# Fitting a minibinder to the DeaD helicase

How does a small protein grip a surface where charged side chains sit beside a modest hydrophobic patch? Polar groups must give up water to meet a partner, while nonpolar groups need a close fit. That was the problem posed by a site of helices and loops on the C-terminal helicase domain of DeaD, an ATP-dependent RNA helicase from Mycobacterium tuberculosis. All structures and binding outcomes here were computed, not measured.

Target sequence: NISQSYIQVARKMDALTRVLEVEPFEAMIVFVRTKQATEEIAEKLRARGFSAAAISGDVPQAQRERTITALRDGDIDILVATDVAARGLDVERISHVLNYDIPHDTESYVHRIGRTGRAGRSGAALIFVSPRELHLLKAIEKATRQTLTEAQLPTVEDVN

Starting 63-residue minibinder: GMKVSVEVHDEEITVLIDYIDRRGRKRYRAFFFPKESENPSDAEKRAAADKAIAIIEADEAAQ

Predicted starting complex, target first:
Amino acid sequence: NISQSYIQVARKMDALTRVLEVEPFEAMIVFVRTKQATEEIAEKLRARGFSAAAISGDVPQAQRERTITALRDGDIDILVATDVAARGLDVERISHVLNYDIPHDTESYVHRIGRTGRAGRSGAALIFVSPRELHLLKAIEKATRQTLTEAQLPTVEDVN
Amino acid sequence: GMKVSVEVHDEEITVLIDYIDRRGRKRYRAFFFPKESENPSDAEKRAAADKAIAIIEADEAAQ
Repeated sequence: NISQSYIQVARKMDALTRVLEVEPFEAMIVFVRTKQATEEIAEKLRARGFSAAAISGDVPQAQRERTITALRDGDIDILVATDVAARGLDVERISHVLNYDIPHDTESYVHRIGRTGRAGRSGAALIFVSPRELHLLKAIEKATRQTLTEAQLPTVEDVN
Repeated sequence: GMKVSVEVHDEEITVLIDYIDRRGRKRYRAFFFPKESENPSDAEKRAAADKAIAIIEADEAAQ
């Protein structure tokens, strides 16, 4: 019930915005490697008109809970998070998981994609990889016992 | 036991572990560590393996 794909990318932020422009989604969680990256990516998304917010270990718990409630209620549609900050996140609206940065291990990948496809819903998981990271996909496929399908980077024409 | 393999790649050290979890299920996990040097020593490779093993042991103890 969770489709799994990868895209080979050179410029992750450009790829992210193109995916968001063409992919129909209800709510998306975007996983990034560092706390600083959550803030940077969320701000860049907001500057481009997307309803996005960040969570990380640096965010006070009260603010974290307000942000999660906003995601649940539809006040924001994109959450940019580290693995630690997203642990145990249970929001049924999440239709998509984007691994902006490849996770540090295969179990983290499994936990990340488990943020979608909840409560009997379908979900989509996508991972950005560089050519040098393609071998890591083999380890992920073996750990999950599933094949990841290559997806093409959306273009301006795909917006139509 | 755990069956631990270490691979050295251009950008990372990959530790591959096959083991039987506390419920008797066969598990496979891989860990991707940045290299500290272009040609990791045996000590660096062992340290990466030890980190991966410790993570698995902690996860098993927490279940």

The binder's third strand ran along target H104 to E107, with backbone hydrogen bonds from A30 to T106 and from F32 to H104. Binder Y28 lay against target A139, K142 and A143, while H9, E11 and E12 met target R132 and H135. A script chose the swaps, and each variant was compared with the parent, the best design up to that point.

## E11Y and E12D

Together, E11Y and E12D were predicted to be beneficial, and both were kept. In a binder loop, Y11 replaced the salt bridge to target R132 with a hydrogen bond, still resting against the arginine. On strand 2, the shorter D12 preserved the hydrogen bond to target H135. Neither swap could be credited alone.

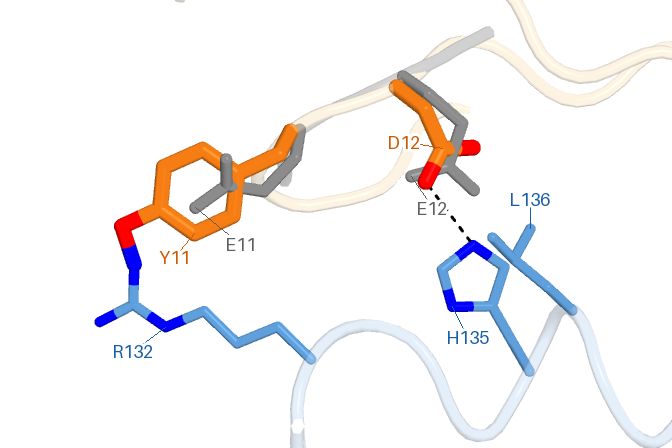
E11Y and E12D beside target R132, H135 and L136, with old side chains gray, new ones orange and target residues blue. These views use one predicted model apiece and draw its polar contacts as dashes; only those that persist from model to model count as bonds in the text.

## D10N and Y11F

With D10N and Y11F, predicted affinity decreased, so the parent stood. Loop residue 10 lost its faint contact with target R132, and F11 still leaned on that arginine but had no hydroxyl to bond with it. Removing either the nearby negative charge or the hydrogen bond could have been responsible.

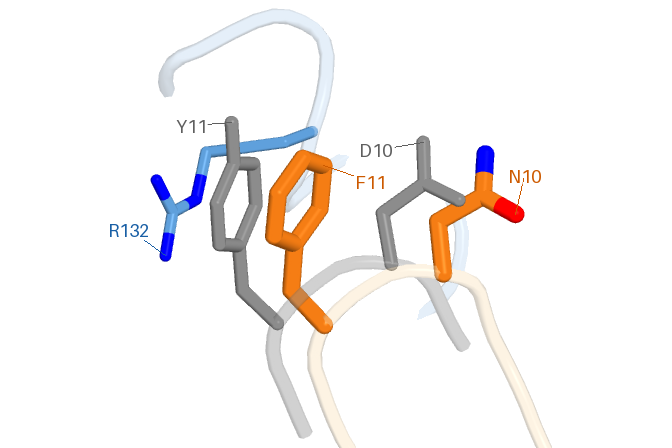
D10N and Y11F near target R132.

## L16E

L16E alone brought a predicted gain and was carried forward. The strand 2 leucine had made no lasting contact with the target, and glutamate only grazed target K142. Attraction between opposite charges may have helped, but so thin a contact explained little.

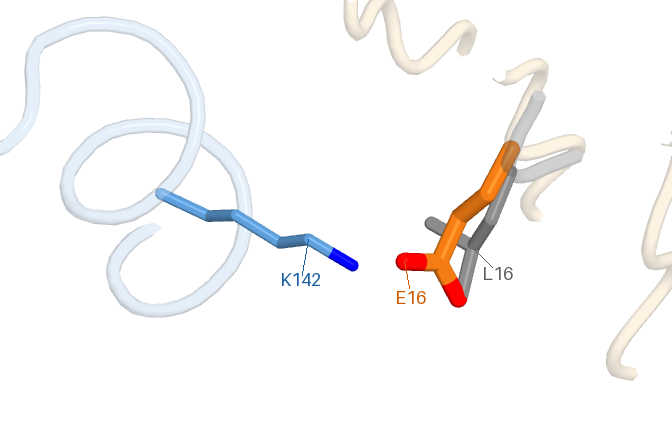
L16E and target K142.

## R27Y and A30K

The pair R27Y and A30K was predicted to be strongly deleterious and was dropped. In the parent's third strand, R27 formed a salt bridge with target E107, and A30 bonded to target T106 through its backbone. The variant could not be placed reliably. A long lysine may have crowded the strand pairing, though both swaps remained suspects.

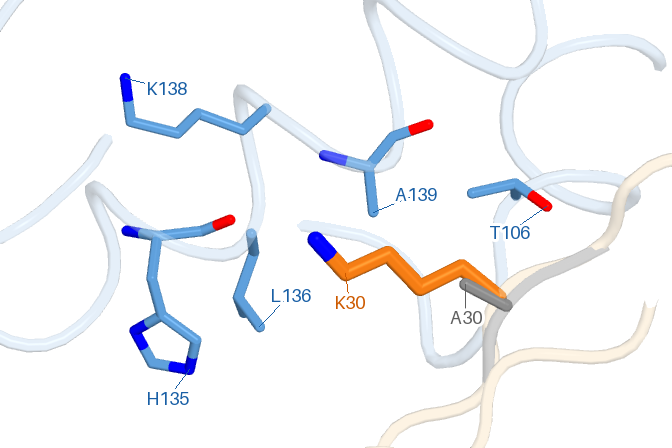
A30K overlaid on the parent's pose, with target T106, H135, L136, K138 and A139.

## Y11P and Y28R

A large predicted loss followed Y11P and Y28R, and neither was kept. P11 touched target R132 and H135, while R28, on strand 3, still lay against target K142 and A143. Binder E16 even gained a salt bridge to K142. The contacts did not explain the drop, although proline might have strained the loop, and arginine put a positive charge beside a lysine.

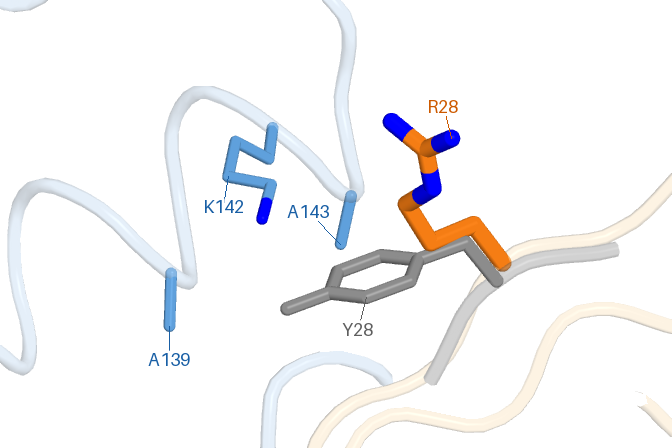
Y28R with target A139, K142 and A143.

## H9N and F32E

Predicted affinity fell sharply with H9N and F32E, leaving the parent in place. On strand 1, N9 only brushed target H135, where histidine had sat snugly. E32 kept the backbone pairing with target H104 and hydrogen-bonded to H135, but lost phenylalanine's contacts with D105 and A139. Binder R29 gained a salt bridge to D105. Perhaps the new polar bonds could not repay the lost rings, or the cost of a carboxylate beside target L136.

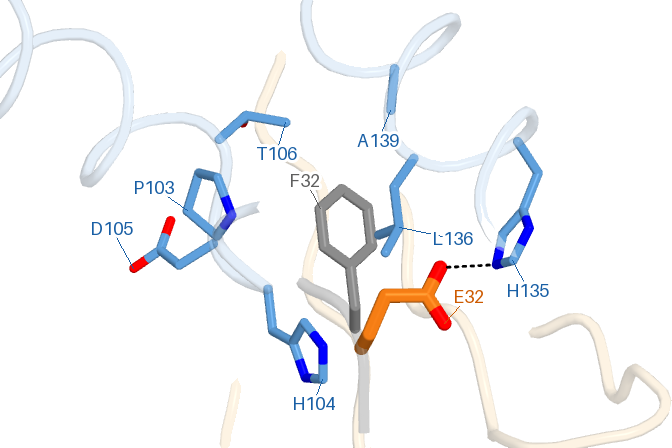
F32E among target H104, D105, H135, L136 and A139.

## Y11S and F32H

Combining Y11S with F32H gave a predicted gain and a new parent. S11 hydrogen-bonded to the backbone of target R132, where tyrosine had by now simply leaned on that residue. H32 retained the backbone pairing and contact with target H104 and L136, while releasing D105 and A139. The bridge from binder R29 to D105 appeared again. Histidine plausibly suited this partly polar spot by offering a ring without a negative charge, but serine might have supplied the gain.

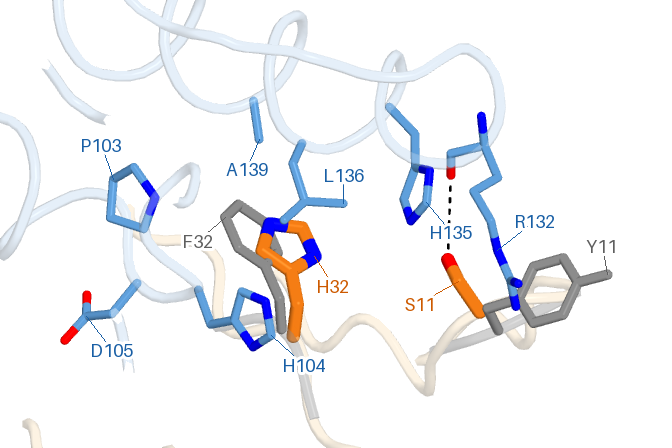
Y11S and F32H with target H104, D105, R132, H135 and L136.

## S11Y and Y28T

S11Y with Y28T was predicted to be highly deleterious and was set aside. Y11 traded serine's hydrogen bond for simple contact with target R132. T28 scarcely reached target T106 and A143, leaving the tyrosine's patch largely uncovered, and a new salt bridge from binder E16 to K142 did not compensate. Since earlier parents had tolerated Y11, the shrinking of residue 28 seemed the likelier cause.

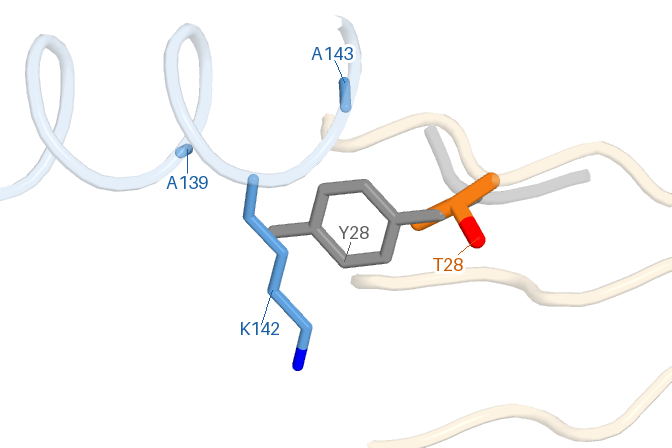
Y28T beside target A139, K142 and A143.

## R27L and A30G

R27L and A30G produced a large predicted loss and were discarded. No trustworthy arrangement of the complex emerged. Leucine could not replace the salt bridge to target E107, and glycine, though capable of alanine's backbone bonds to target T106, might have made the strand too flexible. The pair did not separate these explanations.

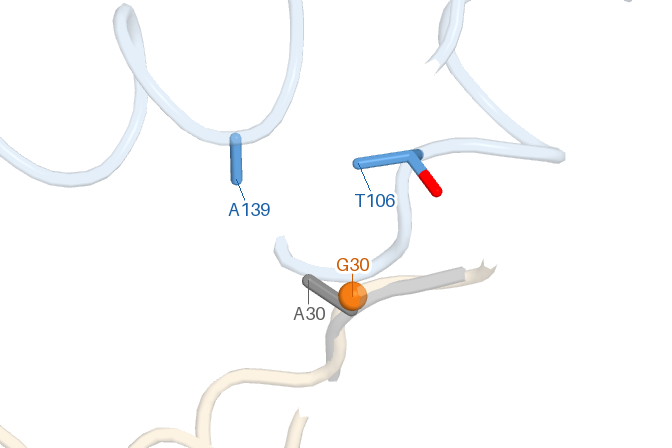
A30G with target T106 and A139.

## D12P and Y28M

Predicted affinity decreased steeply for D12P with Y28M, so the parent stayed. The binder's position became uncertain. Proline removed the carboxylate that bonded to target H135 and could have distorted strand 2. Methionine offered a flexible chain where a flat ring had covered target A139, K142 and A143. Either could have done the damage.

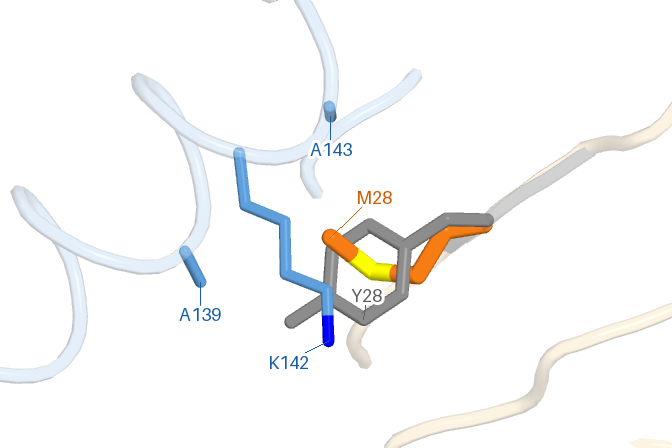
Y28M superimposed on the parent's pose, with target A139, K142 and A143.

## R29K and H32F

The swaps R29K and H32F were predicted to be deleterious and were not retained. F32 recovered its contacts with target D105 and A139, but K29, on strand 3, bridged to E107 instead of D105. Binder R27 lost its own bridge to E107, and D12 sat less closely against target H135. The rearranged charge pairs may have outweighed the wider reach of the ring.

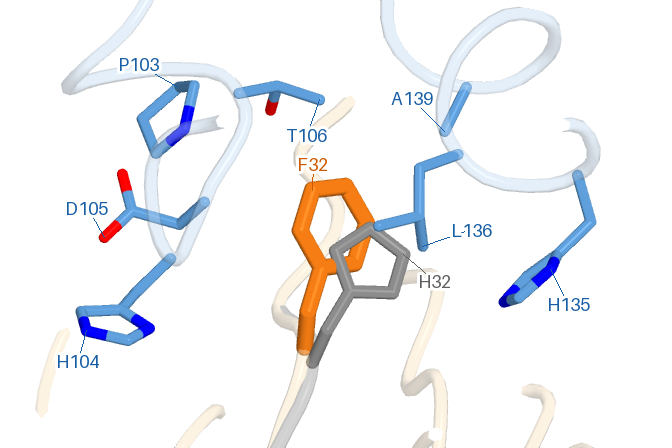
H32F among target H104, D105, L136 and A139.

## A30H

By itself, A30H caused a large predicted loss and was rejected. Alanine had held its backbone against target T106, whereas the histidine variant found no dependable placement. The likely reading was that a ring did not fit where the chains approached so closely. This also made residue 30 the stronger suspect in the earlier pairs that changed it.

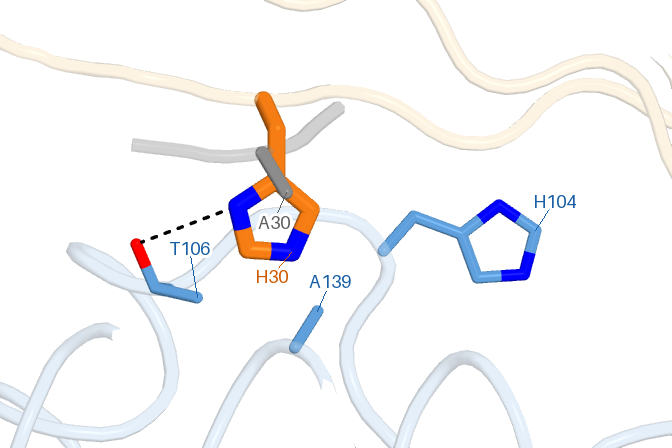
A30H near target H104, T106 and A139.

## K26E and R27L

Predicted affinity increased with K26E and R27L, and both passed into the parent. On strand 3, E26 just reached target R145, whereas lysine had made no persistent contact. L27 gave up the salt bridge to target E107 and no longer engaged the target, while binder H32 gained another hydrogen bond involving backbone to H104. Reversing the charge near R145 may have helped. The bridge from residue 27 was dispensable in this setting, which pointed further to glycine in the earlier R27L and A30G pair.

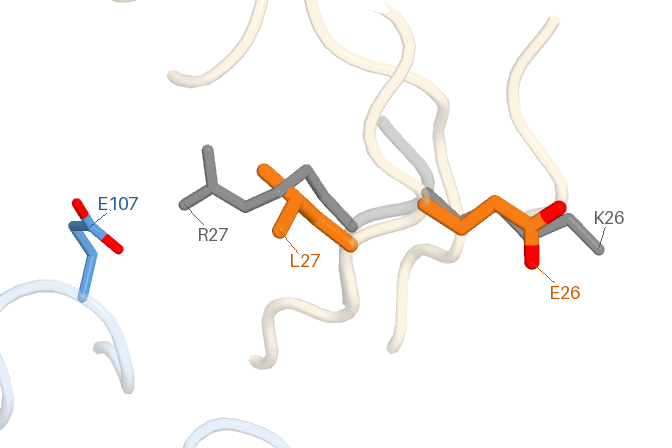
K26E and R27L with target E107.

## D12Y and F31W

D12Y and F31W were predicted to be strongly deleterious, and the parent was retained. Y12 spread over target H104, H135 and L136 but lost the hydrogen bond to H135. W31, on strand 3, rested against target D105 as phenylalanine had. The bridge from binder R29 to D105 vanished, as did H32's added bond to H104. The extra bulk may have pushed these polar partners out of alignment.

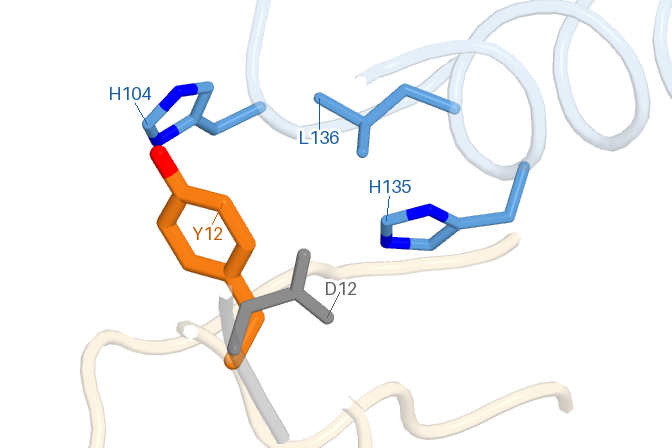
D12Y against target H104, H135 and L136.

## E16V

The single swap E16V led to a large predicted loss and was abandoned. Glutamate had only skimmed target K142, yet with valine the binder could not be positioned with confidence. Glutamate had now outperformed two hydrophobic residues here, suggesting that its charge or polarity mattered, though the contacts could not account for so large an effect.

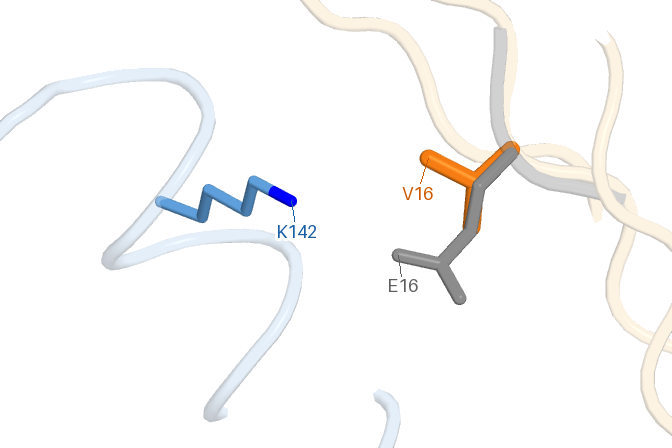
E16V laid onto the parent's pose, with target K142.

## R29K and F31L

For R29K with F31L, predicted affinity decreased, and neither swap was adopted. K29 still touched target E107 but made no salt bridge to D105. L31 stayed against D105, while binder H32 lost its added bond to target H104. Both variants with K29 had lost the D105 bridge, hinting that arginine's reach suited this spot, although that swap was never tested alone.

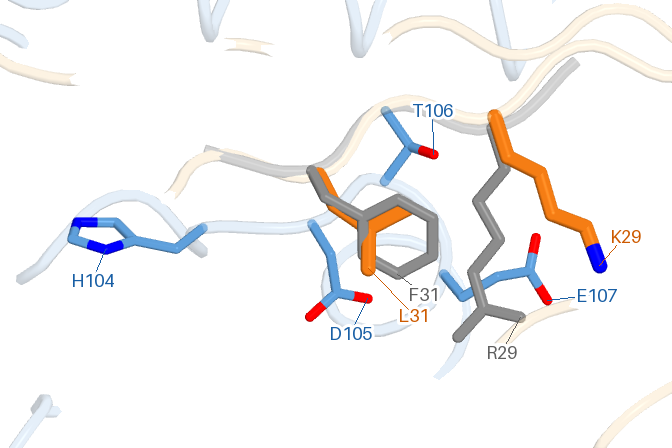
R29K and F31L with target H104, D105, T106 and E107.

## What the target wants from a binder

The best design overall carried E11S, E12D, L16E, K26E, R27L and F32H. It showed a large predicted gain over the start, with a confidently modelled interface.

Final sequence: GMKVSVEVHDSDITVEIDYIDRRGRELYRAFHFPKESENPSDAEKRAAADKAIAIIEADEAAQ

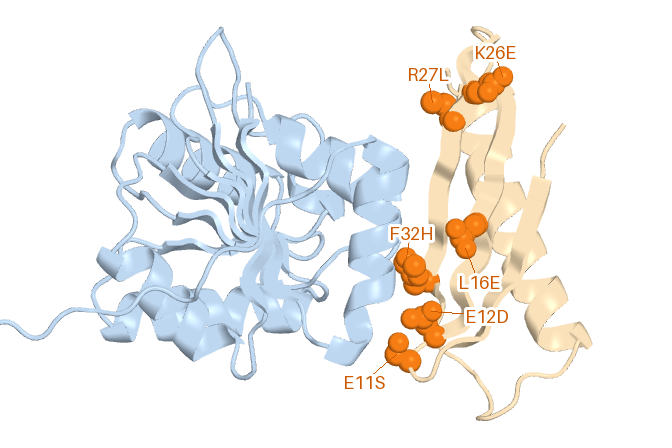
The final complex, with the target pale blue, the binder pale orange and side chains that differ from the start as orange spheres.

The predictions favor a binder strand paired with target T106 and H104 through the backbones of residues 30 and 32. They favor alanine at 30, where histidine was deleterious alone and lysine and glycine were in pairs. Around that core, they favor Y28 over target A139, K142 and A143, R29 bridging to D105, F31 against D105, and H32 beside H104 and L136. Binder H9 and a short, acidic D12 hold target H135. Most of these preferences rest on paired swaps and remain tentative.

At the edges, the predictions favor glutamate at 16 near target K142, and accommodate S11, E26 and a neutral residue at 27. They argue against hydrophobic residues at 16, proline at 11 or 12, an acid at 32, added bulk at 12 and 31 together, and giving up the ring at 28. A new salt bridge was no guarantee of a predicted gain, and the favored designs preserved the strand pairing and the close fit around it.